Engineer: This site on an SCP2 domain-containing protein from Bacillaceae mixes acidic, basic and nonpolar side chains across strands and loops. How does an antibody Fv cover the greasy parts while accommodating both charges?

Target: MVDLIKAWLDEVNRKQAVRLLLKGVLFSFSVKTEQNVHTVKIENGLIFLYEEGNPPSLVKWIEAQNDVLQSILTGERKLREAVKERTAATTCTLRELLLLESLFFLAKPDITNANFTCKT

Starting Fv: VH: EVQLVESGGGVVQPGRSLRLSCAASEFTFSDYDMHWVRQAPGKGLEWVALINDGGNKKYYADSVKGRFTISRDNSKNTLYLQMNSLRAEDTAVYYCARGIREGEFISANMDVWGQGTTVTVSS VL: EIVMTQSPAFMSATPGDKVNISCKASQDVYYKVNWYQQKPGEAAIFIIQETFFLRPGISPRFSGSGYGTDFTLTINNIESEDAAYYFCLQIRTLPVTFGGGTKVEIK

This is the structural model for those sequences.
């Protein structure tokens, strides 16, 4: 999961047109999986993984099973549809979900060279 | 405001039965997983049972399995705990609690608690 | 089942103090630990969800940390209204289990 998130973050930062959506945005959110929490920060026109210690206590979150999160990150499923279908849960506002959904749609991770873990 | 009100507590003899109710208001009860939690006098909290939003999945602490039955009536916004074969160690304040919505996951993130109803099991 | 061990069982604090309450799990619970506040004769209040997440309406003086088996609730600038019992709860595995509690008194 974290490798897929990192690949997505790299794609967002690489695409100049996508980074225009980040202009003037200060926003953090956590991706909650069964085992781990991964916190992402949007600041100064860039998006990156928060790698220091614990996430901030007031951060918004998105929660789903790994296969649902993968389908959202790869663009196979829309974030808002997963929330409506209750296959994902979130504390994000509608505006925050719309921003994130635009980022997922416009920047898809390059997984062609990544090592894959076999799903069982 | 979201409210949970327990009722049905009382003093009963060992081996007897008691049925607790929890009336829910100010939220869509059928959307939420529900719990019972108890606290013996001067003791800590003990989770007792869980029922999912649809009522088809039920889970119990080992201390109450086979004796207690959790149920719900979504048309009446009411949670129940049927307590059979009561023992002195079942003496406690019983709370109902609501689990937050977490997508497809059954939630033990209990965000709203009732004020409790007291059950005393003594000879 | 997973045993949650809290320490200390009791503490006394002065207004303005920073207070730490420890909770240790008998097995790996990832980040799946909640914190509750309970005043005598009252229902518990949900303060920290899943180690890190402050519940709506709860003072940001409360924070949590940990992963795996070792968890901490921190109260910064403690106030007299914070006098209560504090319980951790592991939610990784059914049956979900509470710690034994920590009584916090304010002088």
């Amino acid at each position: 999961m974290v490798d897929l998130i990192k690949a997505w973050l790299d794609e967002v930062n690489r695409k100049q047109a996508v980074r225009l959506l980040l202009k003037g945005v200060l926003f953090s959110f956590s991706v909650k999986t069964e085992q781990n929490v991964h916190t992402v920060k949007i600041e100064n026109g860039l998006i990156f993984l928060y790698e220091e210690g614990n996430p901030p206590s007031l951060v918004k979150w998105i929660e789903a099973q790994n296969d649902v999160l993968q389908s959202i990150l790869t663009g196979e499923r829309k974030l808002r549809e997963a929330v409506k279908e209750r296959t994902a849960a979130t504390t994000c506002t509608l505006r925050e979900l719309l921003l994130l959904e635009s980022l997922f749609f416009l920047a898809k991770p390059d997984i062609t060279n990544a090592n894959f873990t076999c799903k069982t | 405001e979201v409210q949970l009100v327990e009722s049905g507590g009382g003093v009963v003899q060992p081996g007897r039965s008691l049925r607790l109710s929890c009336a829910a208001s100010e939220f869509t009860f059928s959307d939420y997983d529900m719990h019972w939690v108890r606290q013996a006098p001067g003791k800590g909290l003990e989770w007792v049972a869980l029922i999912n939003d649809g009522g088809n999945k039920k889970y119990y602490a080992d201390s109450v399995k086979g004796r207690f039955t959790i149920s719900r009536d979504n048309s009446k916004n009411t949670l129940y705990l049927q307590m059979n074969s009561l023992r002195a160690e079942d003496t406690a304040v019983y709370y109902c609690a609501r689990g937050i919505r977490e997508g497809e996951f059954i939630s033990a993130n209990m965000d709203v608690w009732g004020q409790g109803t007291t059950v005393t099991v003594s000879s | 089942e997973i045993v949650m061990t809290q320490s200390p069982a009791f503490m006394s604090a002065t207004p303005g103090d920073k207070v730490n309450i420890s909770c240790k799990a008998s097995q790996d619970v990832y980040y799946k630990v909640n914190w509750y506040q309970q005043k005598p004769g009252e229902a518990a209040i949900f303060i920290i969800q899943e180690t890190f997440f402050l519940r709506p309406g709860i003072s940001p003086r409360f924070s949590g940390s940990g992963y795996g088996t070792d968890f901490t609730l921190t109260i910064n600038n403690i106030e007299s209204e914070d006098a209560a019992y504090y319980f951790c709860l592991q939610i990784r595995t059914l049956p979900v289990t509470f710690g034994g509690g920590t009584k916090v008194e304010i002088k």

Analyst: Every structure here is computed, and every verdict on binding rests on a predicted score, not a measurement. Numbering is sequential along each chain. HC and LC mark the antibody's heavy and light chains; unmarked residues are the target's.

Engineer: Take HC F105W with LC E50D. The phenylalanine rests against E63, A64 and Q65, while the glutamate forms a salt bridge with K32 near the like-charged E63.

Analyst: That candidate scores far below the starting design. It has no reliable pose, so contacts cannot show whether the larger ring or the shorter acid is responsible.

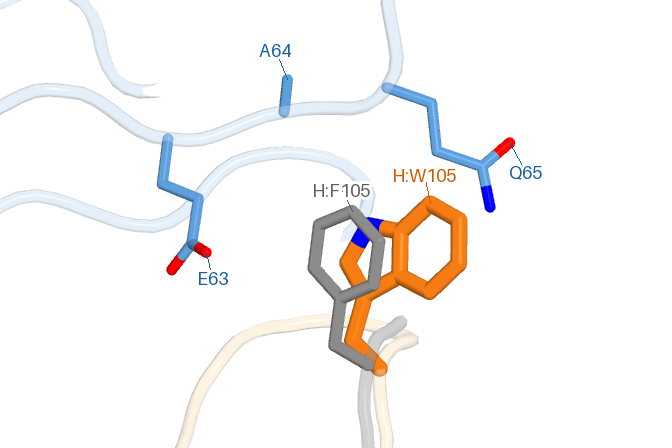
HC F105W overlaid on the earlier pose near E63, A64 and Q65, with the old side chain gray, the new orange and the target blue. Here and below, any dashes link polar atoms that lie close in one sampled model; some don't hold up in repeat predictions, and the text doesn't count them.

Engineer: What about LC F52Y and LC F53V? The first ring meets V37, N54 and P55; the second spans S30, K32, V59 and W61.

Analyst: A large predicted loss, with no dependable placement. Valine probably cannot cover that broad patch, though the added hydroxyl next door may also cost something.

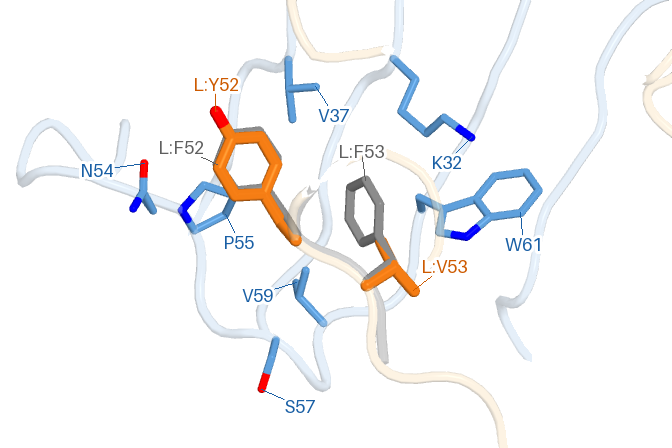
LC F52Y and LC F53V on the earlier pose, near V37, P55, V59 and W61.

Engineer: Suppose that same patch gets LC F53L, alongside LC Y30H, where tyrosine leans on Q35?

Analyst: It ranks far lower, and its contacts are unresolved. Leucine keeps the hydrophobicity but lacks a flat face, which may matter; the histidine's share is unknown.

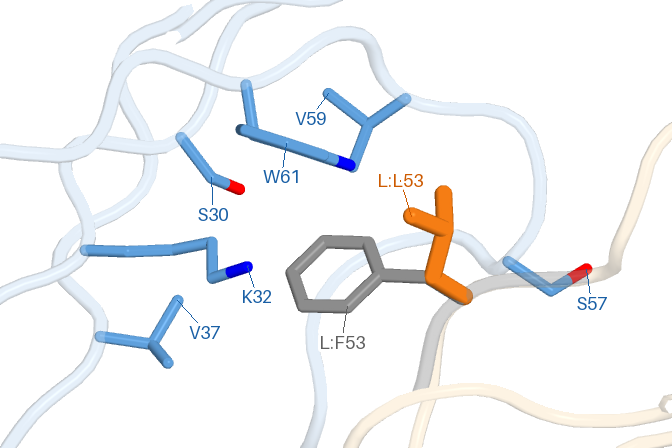
LC F53L on the earlier pose, beside S30, K32, V59 and W61.

Engineer: And HC D31Y with HC G103I? The aspartate grazes R86, and the glycine only brushes R86, A88 and A89.

Analyst: Much less likely to bind, by the model, which finds no convincing pose. A branched side chain may crowd the target or restrict the CDR-H3 backbone, but neither mutation is isolated.

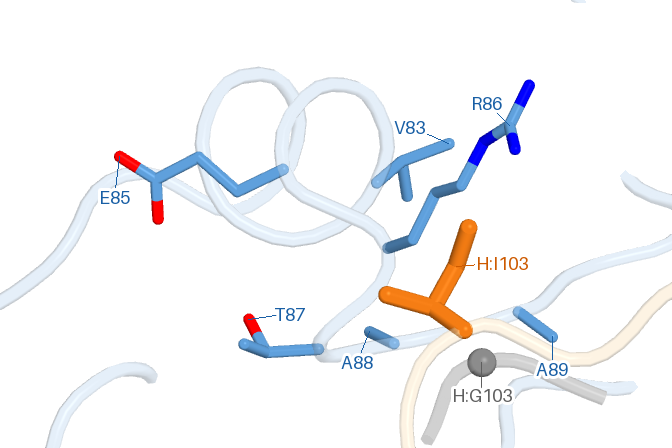
HC G103I on the earlier pose, near R86, A88 and A89.

Engineer: HC G103Q replaces that same glycine, paired with LC Y31V. This tyrosine hydrogen-bonds to the T33 backbone and lies against Q35, N36 and V37.

Analyst: The pair is predicted to weaken binding sharply, leaving the geometry uncertain. Valine cannot supply that hydrogen bond, a plausible cost on top of losing glycine's flexibility.

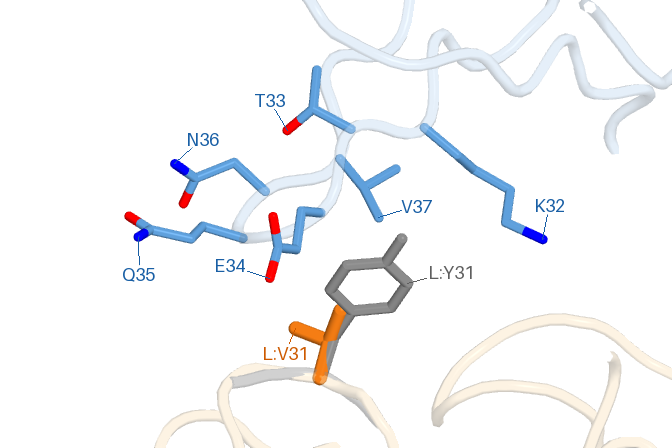
LC Y31V on the earlier pose, beside T33, Q35, N36 and V37.

Engineer: How do HC D31R, at the edge of R86, and LC L54I fare? The leucine touches S57 and L58 and makes a backbone hydrogen bond with S57.

Analyst: They score far below the parent sequence, without a trustworthy pose. Arginine could repel R86, and isoleucine's branch near the backbone could disturb the pairing with S57.

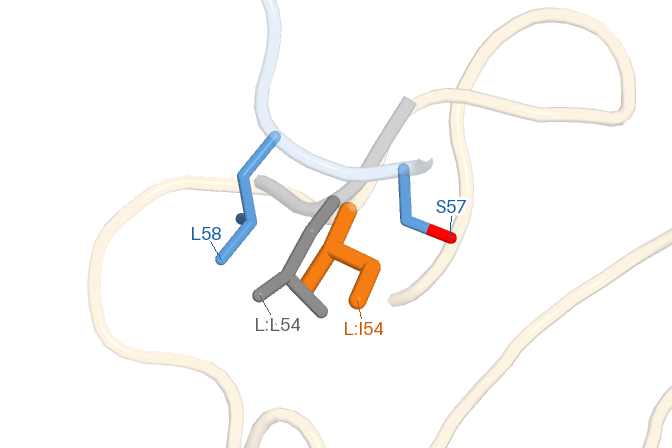
LC L54I beside S57 and L58.

Engineer: What of HC D31W, again near R86, with LC F52L, replacing the ring against V37, N54 and P55?

Analyst: Another large predicted loss with no settled placement. Aromatic rings often sit well on proline, so leucine may fit less well, though the bulky tryptophan could also contribute. The starting design remains the parent sequence.

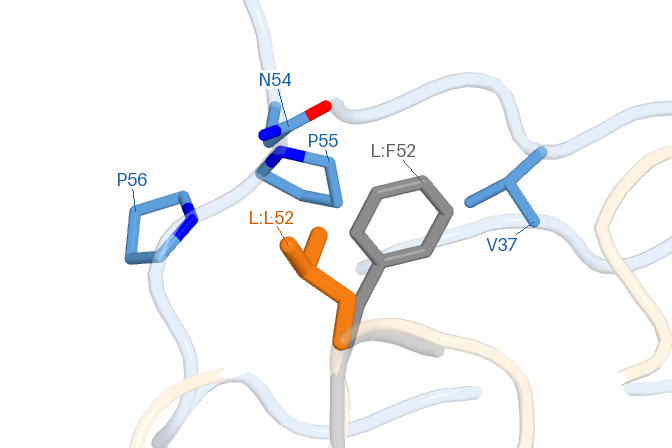
LC F52L on the earlier pose, near V37, N54 and P55.

Engineer: Consider HC E102R with HC I106L. The glutamate sits near E63, and the isoleucine has no steady target contact.

Analyst: This candidate ranks higher and becomes the parent sequence. HC R102 lies against E63 and forms a salt bridge, while HC L106 makes no lasting contact. Turning repulsion into attraction is the likely benefit, although the mutations come together and HC E104 loses its backbone hydrogen bond to R86.

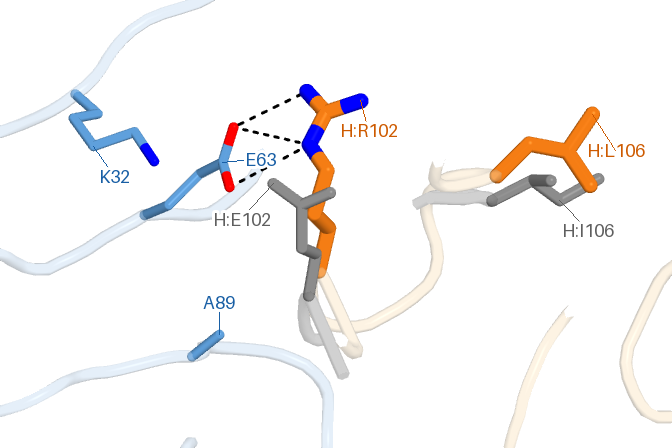
HC E102R and HC I106L, with K32, E63 and A89.

Engineer: On that background, what do HC F105W and LC E50D do? The phenylalanine now touches A64 and Q65; the glutamate still pairs with K32 near E63.

Analyst: They give a large predicted gain, and both carry forward. HC W105 covers E63, A64, Q65, T87 and A88. LC D50 keeps the salt bridge and nestles against K32, still near E63. Elsewhere, LC Y31 reaches target K32, LC F53 reaches P55, and LC K32 gains a salt bridge with E63. The same pair scores far below the starting design when introduced there, so its value apparently depends on the neighbouring CDR-H3 mutations, perhaps through reduced repulsion around E63.

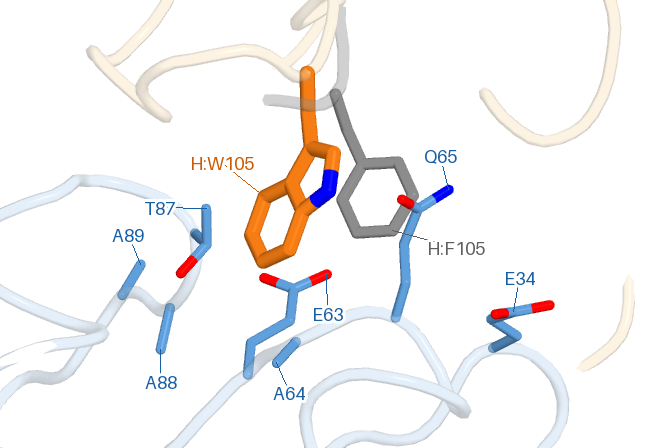
HC F105W among E63, A64, Q65, T87 and A88.

Engineer: Next is HC R101V with LC D50E. The arginine presses against the like-charged R86, and the aspartate against K32.

Analyst: That scores below the parent sequence. HC V101 only skims R86. LC E50 retains the salt bridge but not the close packing, and LC F53 loses P55. The longer acid may loosen this region, though valine's effect cannot be separated.

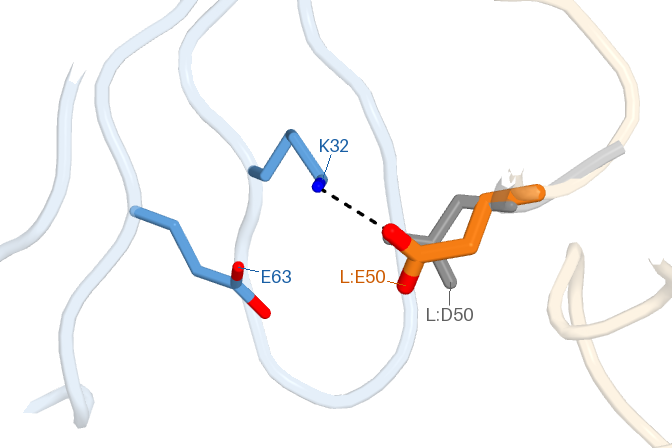
LC D50E beside K32 and E63.

Engineer: And HC N56D alone, at a CDR-H2 position without steady target contact?

Analyst: It ranks about level and is not kept. The aspartate finds no partner on the target either, which probably explains the indifference.

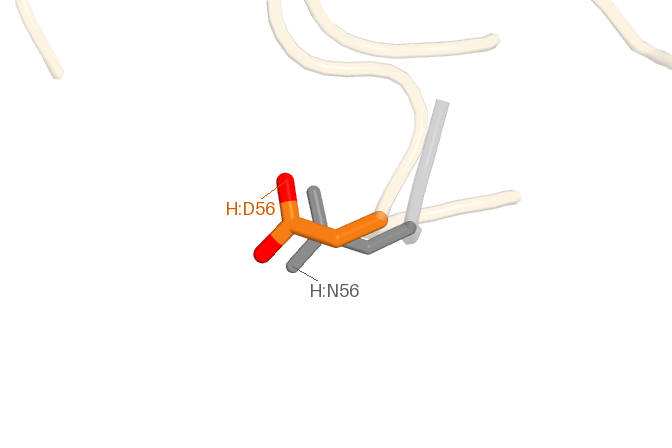
HC N56D, with no target residue close enough to draw.

Engineer: How about HC D53P with LC Y30D? The aspartate lightly touches R86, while the tyrosine rests on Q35.

Analyst: Far less likely to bind, by the model, and no clear pose emerges. Proline may distort CDR-H2, or the small acid may be a poor substitute for a ring against Q35.

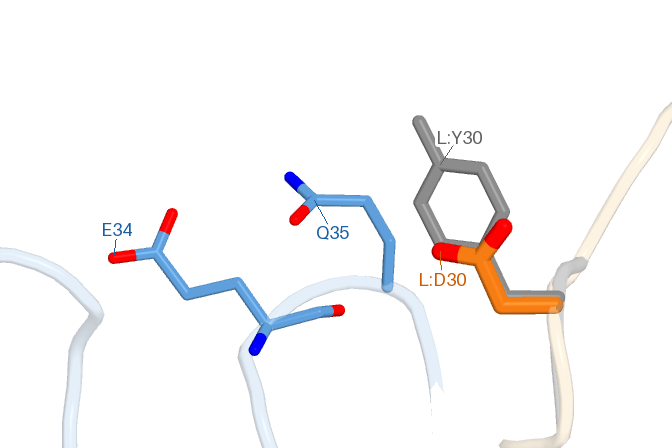
LC Y30D on the earlier pose, near E34 and Q35.

Engineer: Take HC R102H with LC F53L. The arginine now only brushes E63 and R86; the phenylalanine spans S30, K32, V37, P55, V59 and W61.

Analyst: A steep predicted loss, with no reliable contacts to read. Histidine is mostly neutral, so a useful charge may disappear, and leucine again offers less surface than the ring.

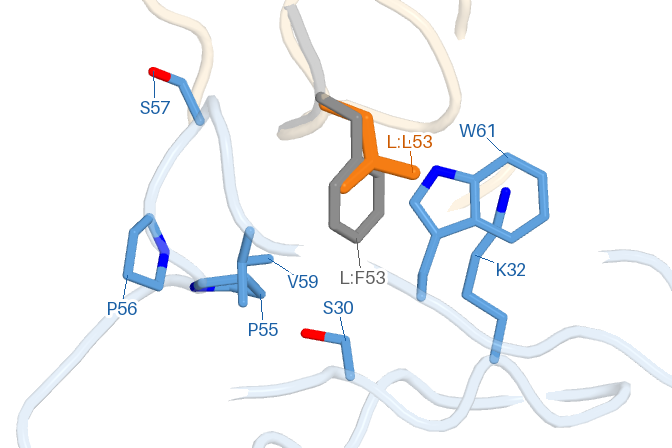
LC F53L on the earlier pose, near K32, P55, V59 and W61.

Engineer: What does HC R101I do alone, replacing the arginine against R86?

Analyst: It is predicted to strengthen binding and joins the parent sequence. Isoleucine makes no steady target contact, so the benefit probably comes from removing repulsion. That also casts suspicion on LC D50E in the earlier valine candidate.

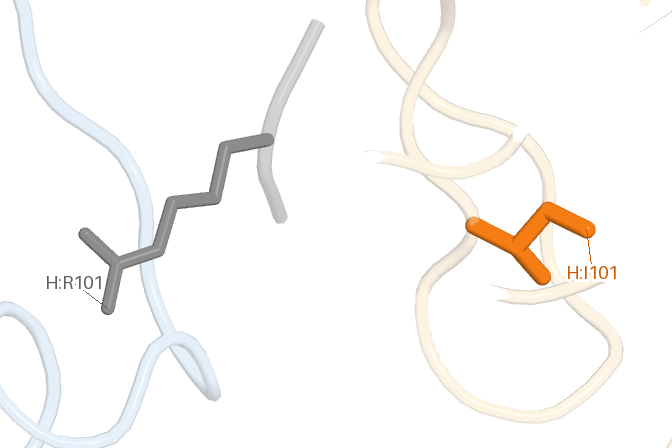
HC R101I, with the old binder overlaid on the new pose and no target residue near enough to draw.

Engineer: And HC L106I with LC F53I? The leucine has no stable contact, while the ring still covers the patch around V59 and W61.

Analyst: The candidate ranks far lower and cannot be placed with confidence. Every replacement of LC F53 accompanies a large predicted loss, suggesting the ring matters, although each comes with a second mutation.

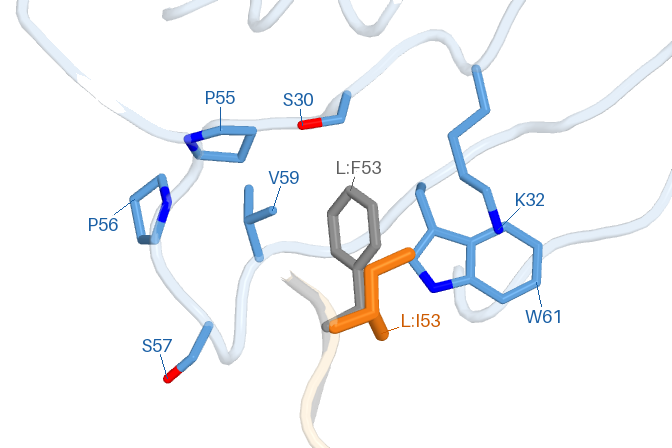
LC F53I on the earlier pose, near K32, P55, V59 and W61.

Engineer: What about HC D33N with HC I101R? Neither current residue touches the target steadily.

Analyst: That scores far below the parent sequence. HC N33 makes no steady contact, and HC R101 returns against R86, presumably restoring repulsion. Removing an acid may add to the cost, but the contacts do not explain its size.

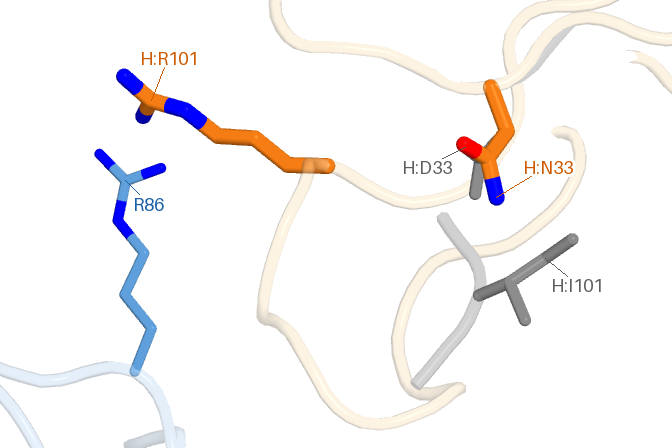
HC I101R and HC D33N with R86, the old binder overlaid on the new pose.

Engineer: Which design leads overall?

Analyst: The one carrying HC R101I, HC E102R, HC F105W, HC I106L and LC E50D. It ranks far higher than the start, with a confidently predicted interface.

Its sequence: VH: EVQLVESGGGVVQPGRSLRLSCAASEFTFSDYDMHWVRQAPGKGLEWVALINDGGNKKYYADSVKGRFTISRDNSKNTLYLQMNSLRAEDTAVYYCARGIIRGEWLSANMDVWGQGTTVTVSS VL: EIVMTQSPAFMSATPGDKVNISCKASQDVYYKVNWYQQKPGEAAIFIIQDTFFLRPGISPRFSGSGYGTDFTLTINNIESEDAAYYFCLQIRTLPVTFGGGTKVEIK

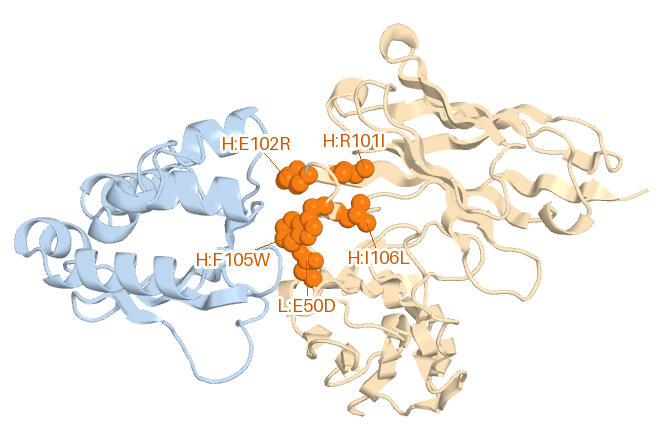
The final complex, with the target pale blue, the binder pale orange and side chains that differ from the start as orange spheres.

Engineer: So what does this target want from a binder?

Analyst: The predictions favor an aromatic light-chain surface: LC F53 over the patch around V59 and W61, LC F52 on V37 and P55, and LC Y30 and LC Y31 along Q35. Hydrogen bonds to the target backbone come from LC Y31, LC L54 and the framework residue LC Y67.

They also favor matched charges: LC D50 with target K32, LC K32 with E63, and HC D31 with R86. In CDR-H3, they prefer uncharged isoleucine at HC 101 and arginine at HC 102, with tryptophan at HC 105 favored alongside LC D50 once HC R102 and HC L106 are present.

They argue against placing arginine opposite R86, trading the light-chain rings for smaller side chains, or enlarging HC G103. Most of those warnings come from paired mutations, so they are firmer for the combinations than for any single residue.